Q: The target is an HPt domain-containing protein with this sequence: MCRGNKESILKMVEVFIDQIPKFINELNTAFSDNDLLKIKNEVHKIKPTVHFFGAFKLKEQLLVIDGKTVNELGEIDLKHIIKNINFYASEVINELKTDYKIN

The starting design is a 91-residue minibinder: EEEEEEEEEEELVALFKRFFREYVREYVKDGTEEEVVIYISYFKDFAEKLLKNNVSEETYEETLRELEEEAKKEAEENGFSGSFISFIFSQ

Predicted structure:
Amino acid sequence: MCRGNKESILKMVEVFIDQIPKFINELNTAFSDNDLLKIKNEVHKIKPTVHFFGAFKLKEQLLVIDGKTVNELGEIDLKHIIKNINFYASEVINELKTDYKIN
Amino acid sequence: EEEEEEEEEEELVALFKRFFREYVREYVKDGTEEEVVIYISYFKDFAEKLLKNNVSEETYEETLRELEEEAKKEAEENGFSGSFISFIFSQ
């Protein structure tokens, strides 16, 4: 039945919504510590989940980081990219909560 | 009623298996040993939060066993050592 499909998707969405703030906290901490390897690892870890849920604006920012070596990350405007990731992660949460009527 | 609950469990398991197969296996394919450990840990954590309270314990254990066997096979095909594979999937 249609109810069963919606409930399964909702349960997946709820887990994803709980993961996003944890990722953001780890990312911001790593940026504050200038830990470029940890930034790359955190981005690499969350990327498939972001893709699965169709968060394409957030994914585009993640790909900028994921496509670079640690040395190359030191040469780009990482602060701006991290700021974009924070912004789009917040938008993803709000959109999913709205779309699935989550408070 | 019992049939609806089984159908809901089957749908949730199928959705999670699709998530696992489409994305986690790719990262096993292209990842370093350290990255694979991180992905397997993340996958198990996601599965626990999603499945443990939403499907029967038997279904949860069967699903994890099936997907771990698939991940082991993928790791073997991509050249990871047998000792590494035995270590990460025995935990």

Where do they meet?

A: The binder's first two helices lie against a largely helical site. The target offers nonpolar surface at Met12, Val15, Pro48 and Phe52, alongside polar and charged residues such as Glu7, Lys11, His44 and Lys45. All structures and binding outcomes here are computed predictions, not measurements.

Q: The first variant combines Phe46Trp and Leu50His in binder helix 2. Both original residues rest against target Met12 and Val15, and Leu50 also meets target Lys11. Is it predicted to improve on the start?

A: No, it is a large setback, with no reliable bound arrangement. A bulkier ring or a polar histidine may fit this nonpolar patch poorly. The starting design remains the current lead.

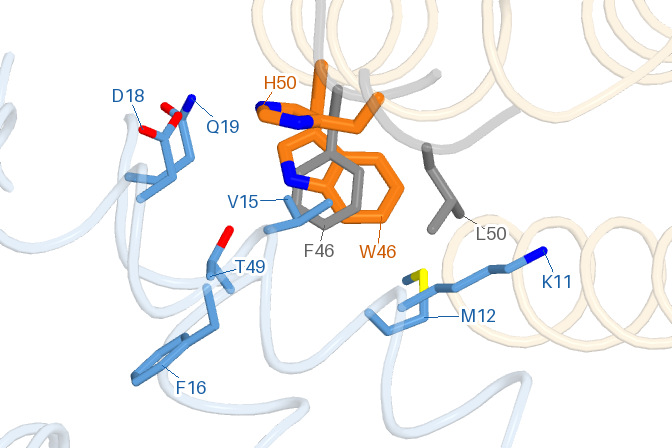
Phe46Trp and Leu50His near target Lys11, Met12 and Val15, with old side chains gray, new ones orange and target residues blue. These views use one predicted model apiece and draw its polar contacts as dashes; a bond that most other predictions lack is treated as absent in the text.

Q: In helix 1, binder Glu11 touches target Asn5, while Phe19 sits against target Met12, Thr49 and Phe52. Do Glu11Asn and Phe19Asn reduce predicted affinity?

A: Yes, sharply, and the binder's placement becomes uncertain. Trading a large nonpolar ring for a small amide is the likelier cause, though the edits are not separated.

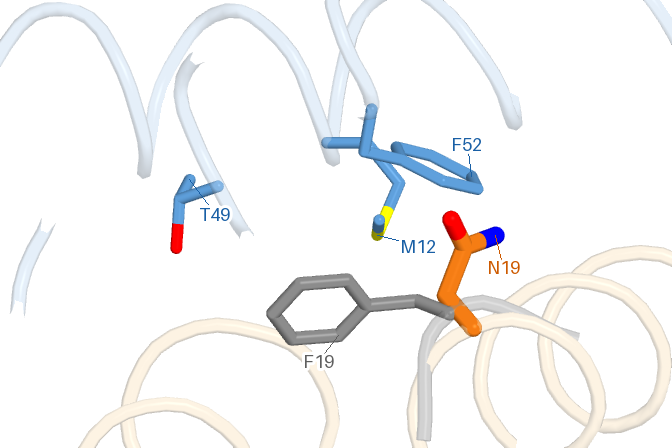
Phe19Asn, overlaid on the earlier design's pose, beside target Met12, Thr49 and Phe52.

Q: Binder Leu12 touches target Ser8 and Lys11, with a backbone hydrogen bond to that serine. Binder Tyr23 and Glu35 meet target Pro48 and His44, respectively. Are Leu12Asp, Tyr23His and Glu35Phe together deleterious to modelled binding?

A: Yes, severely. No dependable complex emerges. Putting a charge where leucine packs could be costly, but any of the three may contribute.

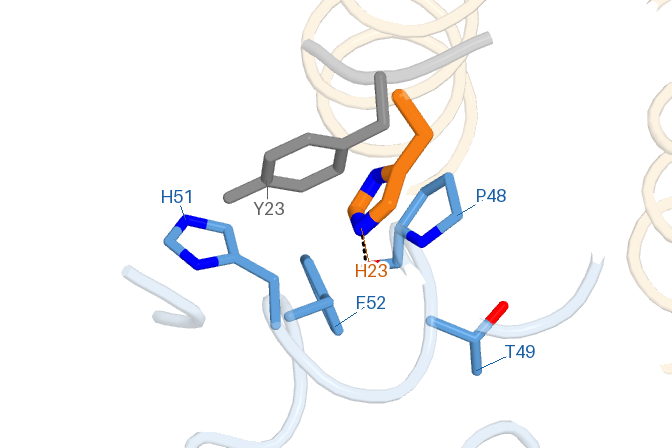
Tyr23His beside target Pro48, Thr49, His51 and Phe52.

Q: Binder Tyr39 lies against target His44 and Lys45, hydrogen bonding to the histidine, and Phe46 covers target Met12 and Val15. With Tyr39Leu and Phe46Met, is the binder expected to be stronger or weaker?

A: Weaker. Leu39 only grazes target Pro48, while Met46 meets target Val15 and Gln19. The lost hydrogen bond and aromatic packing may both matter.

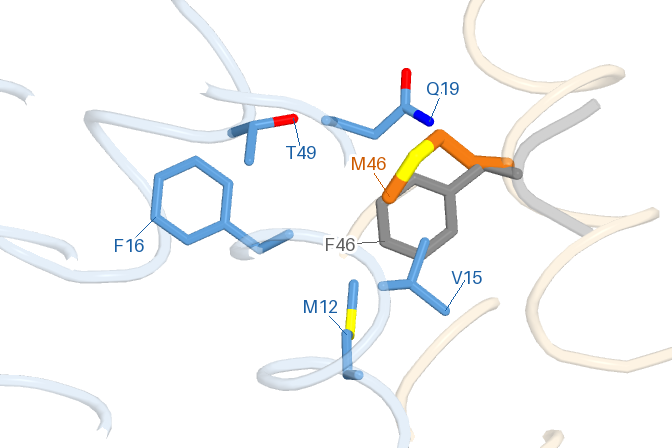
Phe46Met among target Met12, Val15, Phe16 and Gln19.

Q: Binder Glu8 sits near the similarly charged target Glu7, and Glu35 leans on target His44. Is Glu8Lys with Glu35Gln a predicted gain or loss?

A: Seemingly a gain, and both edits enter the current lead. Lys8 forms a salt bridge with target Glu7, Gln35 just brushes target Asn41, and binder Glu11 loses touch with target Asn5. Turning repulsion into attraction is the most plausible explanation.

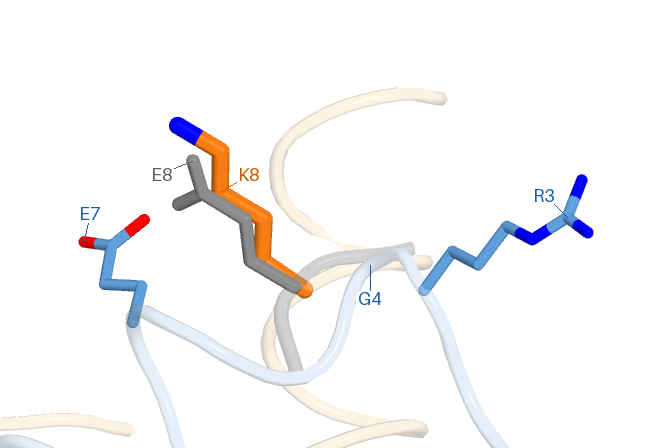
Glu8Lys near target Arg3, Gly4 and Glu7.

Q: Binder Tyr23 touches target Pro48, and Phe46 now rests on target Val15. Do Tyr23Phe and Phe46Gln leave the target bound more firmly in the model?

A: No, far less firmly, with no well-defined placement. Tyr23Phe removes only a hydroxyl, so suspicion falls more on the polar glutamine facing nonpolar surface.

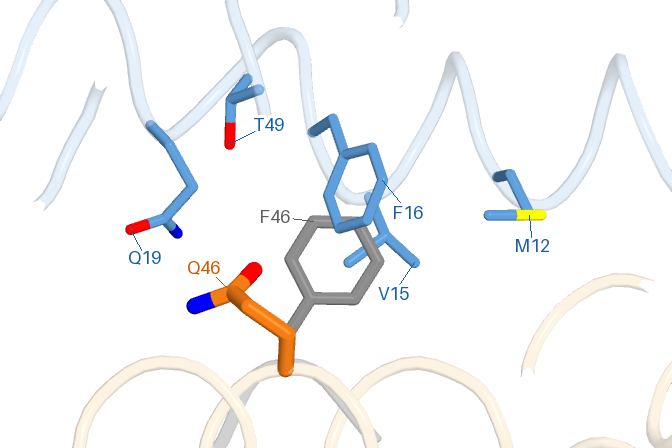
Phe46Gln with target Met12, Val15 and Phe16.

Q: Phe19Ile and Phe46Leu replace the ring against target Met12, Thr49 and Phe52 and the ring against target Val15. Would swapping the current lead for this variant improve predicted binding?

A: No, it is a major setback, and the complex cannot be modelled with confidence. Both replacements are hydrophobic, which suggests that size or ring shape matters at one or both positions.

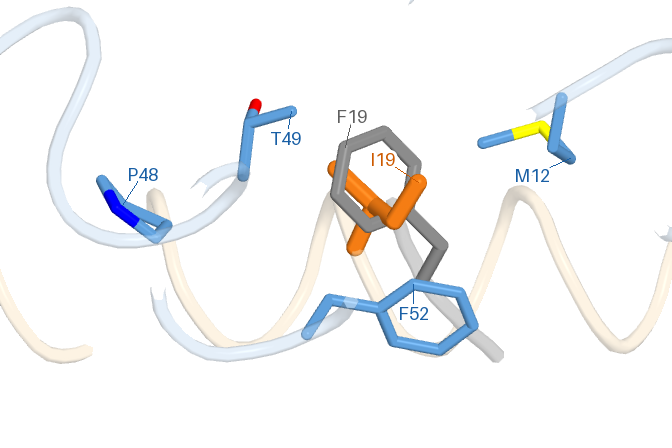
Phe19Ile with target Met12, Pro48, Thr49 and Phe52.

Q: Binder Leu12, Phe19 and Leu50 together cover target Ser8, Lys11, Met12, Val15, Thr49 and Phe52. Do Leu12Asn, Phe19Asn and Leu50Tyr lower the computed affinity?

A: Yes, greatly, leaving no trustworthy contacts to inspect. Making two nonpolar side chains polar while enlarging a third probably disrupts the central packing.

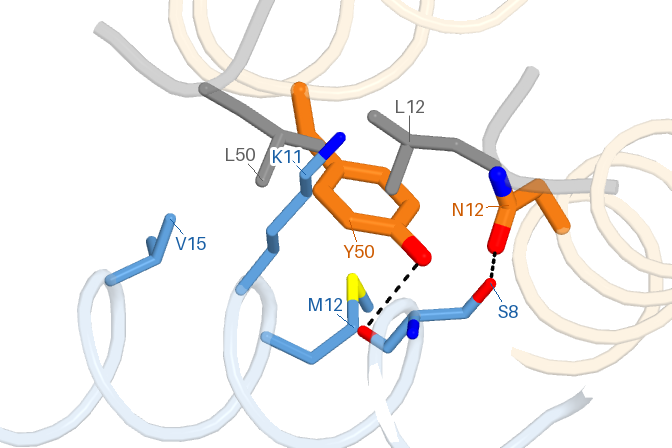
Leu50Tyr and Leu12Asn around target Ser8, Lys11, Met12 and Val15.

Q: Binder Tyr23 and Tyr27 both contact target Pro48, and Tyr27 also meets target His44. Is Tyr23Thr with Tyr27Gly predicted to harm binding?

A: No, it is advantageous, and both edits are kept. Thr23 still touches target Pro48, and the Gly27 backbone hydrogen bonds to target His44. Binder Glu22 and Glu26 now reach target Phe52 and Pro48, respectively, while Glu34 hydrogen bonds to target Asn41. Smaller side chains may let their neighbours settle closer.

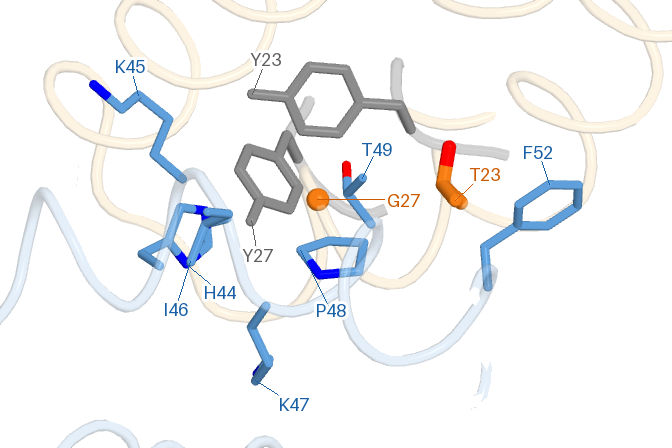
Tyr27Gly and Tyr23Thr beside target His44, Lys47, Pro48 and Phe52.

Q: Binder Glu26 touches target Pro48 and forms a salt bridge with target Lys47, while Tyr42 lies against target Gln19 and Lys45. Would Glu26Lys and Tyr42Asn make a stronger or weaker binder?

A: Weaker, by prediction. Lys26 finds no lasting contact. Asn42 stays against target Lys45 and hydrogen bonds to its backbone, but misses target Gln19. That bond apparently cannot repay the lost salt bridge and ring.

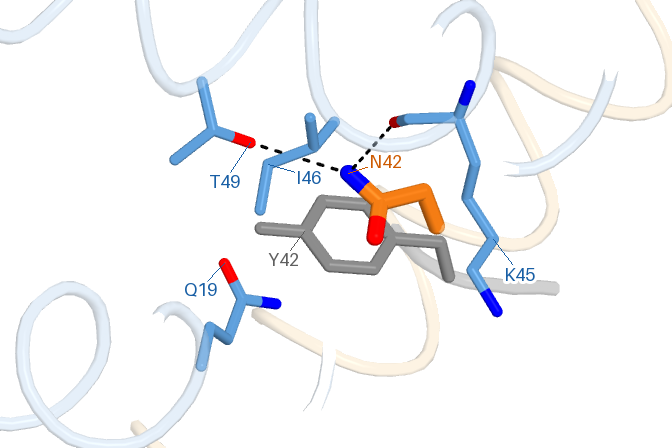
Tyr42Asn near target Gln19, Lys45, Ile46 and Thr49.

Q: Binder Lys8 pairs with target Glu7, Tyr42 meets target Gln19 and Lys45, and Asn54 hydrogen bonds to target Lys11. Do Lys8Leu, Tyr42Glu and Asn54Gly amount to a gain or a loss?

A: A large predicted loss, with no credible bound position. Removing a salt bridge, a ring and a hydrogen-bonding side chain at once leaves no way to assign blame.

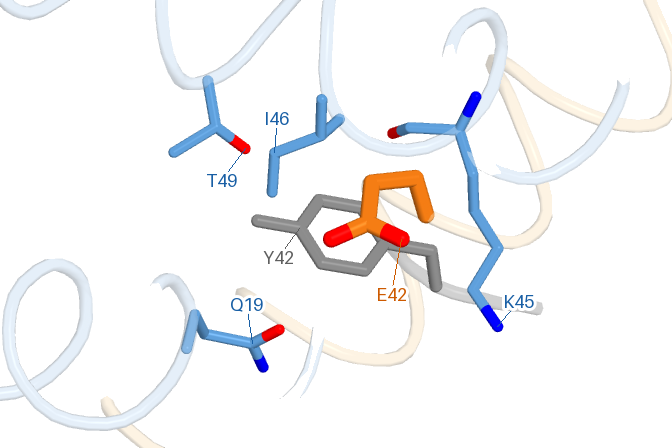
Tyr42Glu near target Gln19, Lys45 and Thr49.

Q: Binder Leu15 nestles against target Ser8, Ile9 and Met12, whereas Asn53 has no consistent target partner. Do Leu15Met and Asn53Lys give a firmer modelled hold?

A: No, it is about as firm, so the current lead stays. Met15 touches the same residues, and Lys53 also finds no regular partner. Methionine seems an adequate nonpolar substitute here.

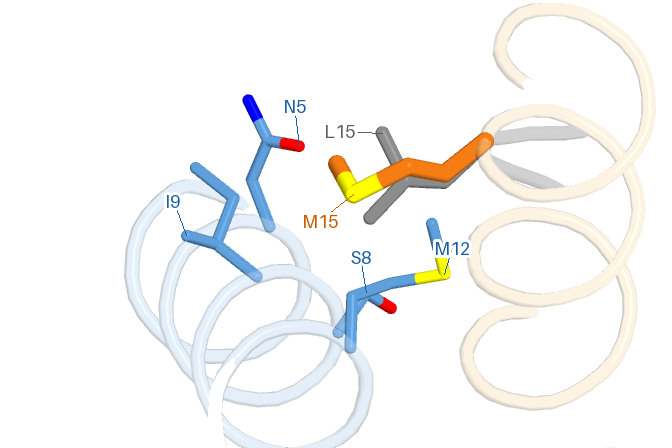
Leu15Met with target Asn5, Ser8, Ile9 and Met12.

Q: Binder Glu22 touches target Phe52, Glu26 pairs with target Lys47, and Glu34 hydrogen bonds to target Asn41. Would adopting Glu22Lys, Glu26Arg and Glu34Arg improve on the current lead?

A: No, the prediction is a large setback, with the binder's position unresolved. These charge reversals plausibly create repulsion near target Lys45 and Lys47.

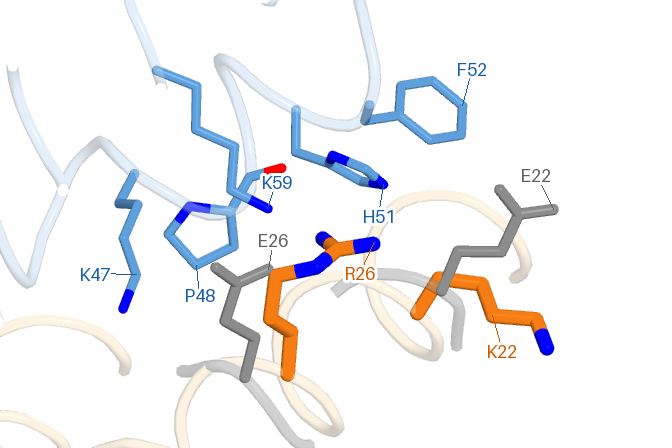
Glu26Arg and Glu22Lys, overlaid on the earlier design's pose, near target Lys47, Pro48 and Phe52.

Q: Binder Leu12 contacts target Ser8 and Lys11, loop residue Gly31 skims target His44, and Tyr39 now rests on target Pro48. Are Leu12Gln, Gly31Lys and Tyr39Val deleterious in the model?

A: Yes, deleterious. Gln12 keeps its neighbours but loses the backbone hydrogen bond to target Ser8. Lys31 and Val39 meet target His44, and binder Phe43 reaches target Pro48. However, binder Glu22, Glu34 and Phe46 lose target Phe52, Asn41 and Met12, respectively, suggesting a shift that costs more than it gains.

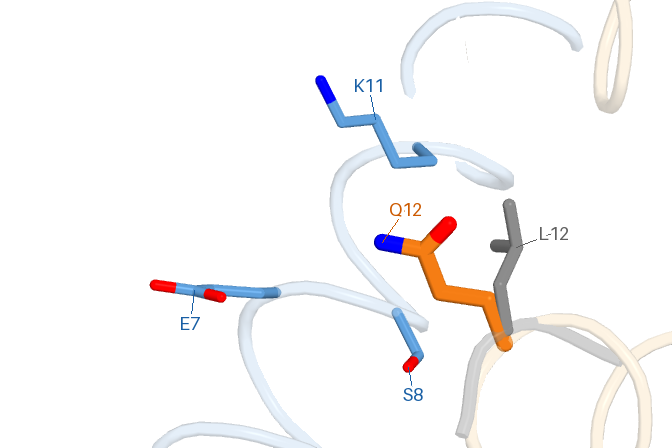
Leu12Gln beside target Glu7, Ser8 and Lys11.

Q: Binder Tyr42 touches target Gln19 and Lys45, while Phe43 and, in helix 3, Thr59 make no sustained target contact. With Tyr42Phe, Phe43Leu and Thr59Val, is predicted binding stronger or weaker?

A: Stronger, and all three carry forward. Phe42 keeps those partners and adds target Ile46 and Thr49, while Leu43 and Val59 remain unengaged. Losing the hydroxyl may seat the ring better, although the other edits could help indirectly.

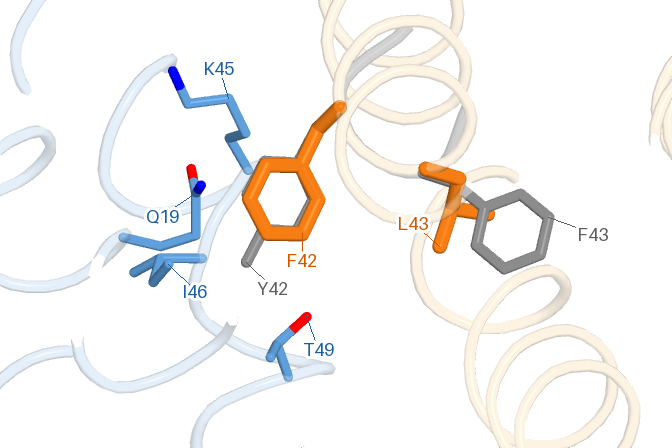
Tyr42Phe and Phe43Leu with target Gln19, Lys45, Ile46 and Thr49.

Q: Binder Arg18 lies along target Arg3 and hydrogen bonds to its backbone, and Glu34 hydrogen bonds to target Asn41. Is Arg18Asp with Glu34Tyr a computed gain or loss?

A: Seemingly a loss. Asp18 scarcely reaches target Arg3, and Tyr34 touches target Asn41 without bonding to it. The missing hydrogen bonds are the likely cost.

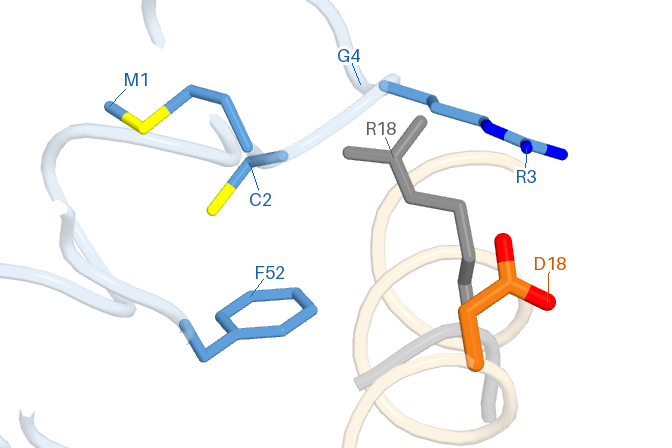
Arg18Asp near target Met1, Cys2 and Arg3.

Q: Binder Tyr39 now contacts target Lys45 and Pro48, and Asn54 touches target Lys11. Are Tyr39His and Asn54Tyr expected to hold the target more firmly than the current lead does?

A: Yes, more firmly, and both are kept. His39 retains target Pro48 and hydrogen bonds to the backbone of target Lys45, while Tyr54 lies against target Lys11. Binder Phe19 and Phe46 gain target Phe53 and Phe16, respectively, though Phe42 loses target Ile46 and Lys49 loses target Val15. The new bond and aromatic contacts may together explain the gain.

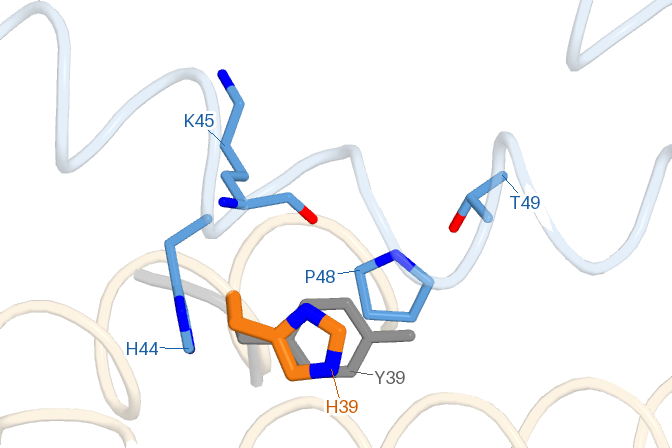
Tyr39His beside target His44, Lys45, Pro48 and Thr49.

Q: Which design is best overall?

A: That last variant, which is predicted to bind far better than the start. It carries Glu8Lys, Tyr23Thr, Tyr27Gly, Glu35Gln, Tyr39His, Tyr42Phe, Phe43Leu, Asn54Tyr and Thr59Val.

Its sequence is: EEEEEEEKEEELVALFKRFFRETVREGVKDGTEEQVVIHISFLKDFAEKLLKNYVSEEVYEETLRELEEEAKKEAEENGFSGSFISFIFSQ

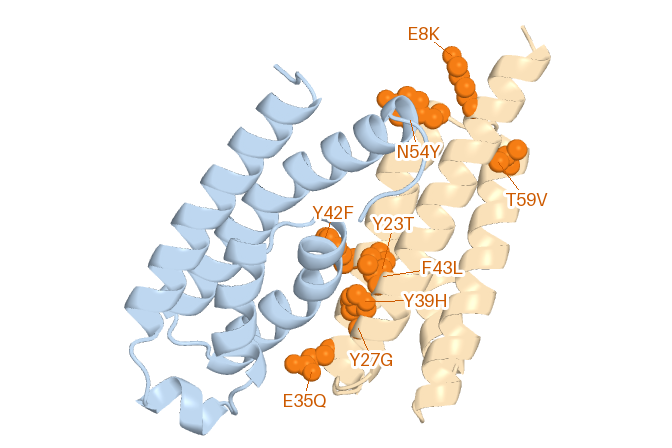
The final complex, with the target pale blue, the binder pale orange and side chains that differ from the start as orange spheres.

Q: What does this target want from a binder?

A: The predictions favor a nonpolar centre: binder Phe19 against target Met12, Thr49, Phe52 and Phe53, binder Phe46 against target Val15, Phe16 and Phe53, and binder Phe42 against target Gln19, Lys45 and Thr49. Leucines at binder positions 12, 15 and 50 cover the target helix from Ser8 to Val15, with methionine apparently tolerated at binder position 15.

Around that centre, they favor a positive residue at binder position 8 facing target Glu7, small residues at 23 and 27, and glutamates at 22, 26 and 34. Binder Arg18 and His39 supply hydrogen bonds to the target's backbone, Gln35 bonds to target Asn41, and Tyr54 rests on target Lys11.

Because every variant combines edits, these individual preferences are inferences. The predictions argue against replacing binder Phe19 or Phe46, even with other hydrophobic residues, putting polar side chains at 12, 42 or 50, using leucine or valine at 39, or turning the binder's acidic edge positive.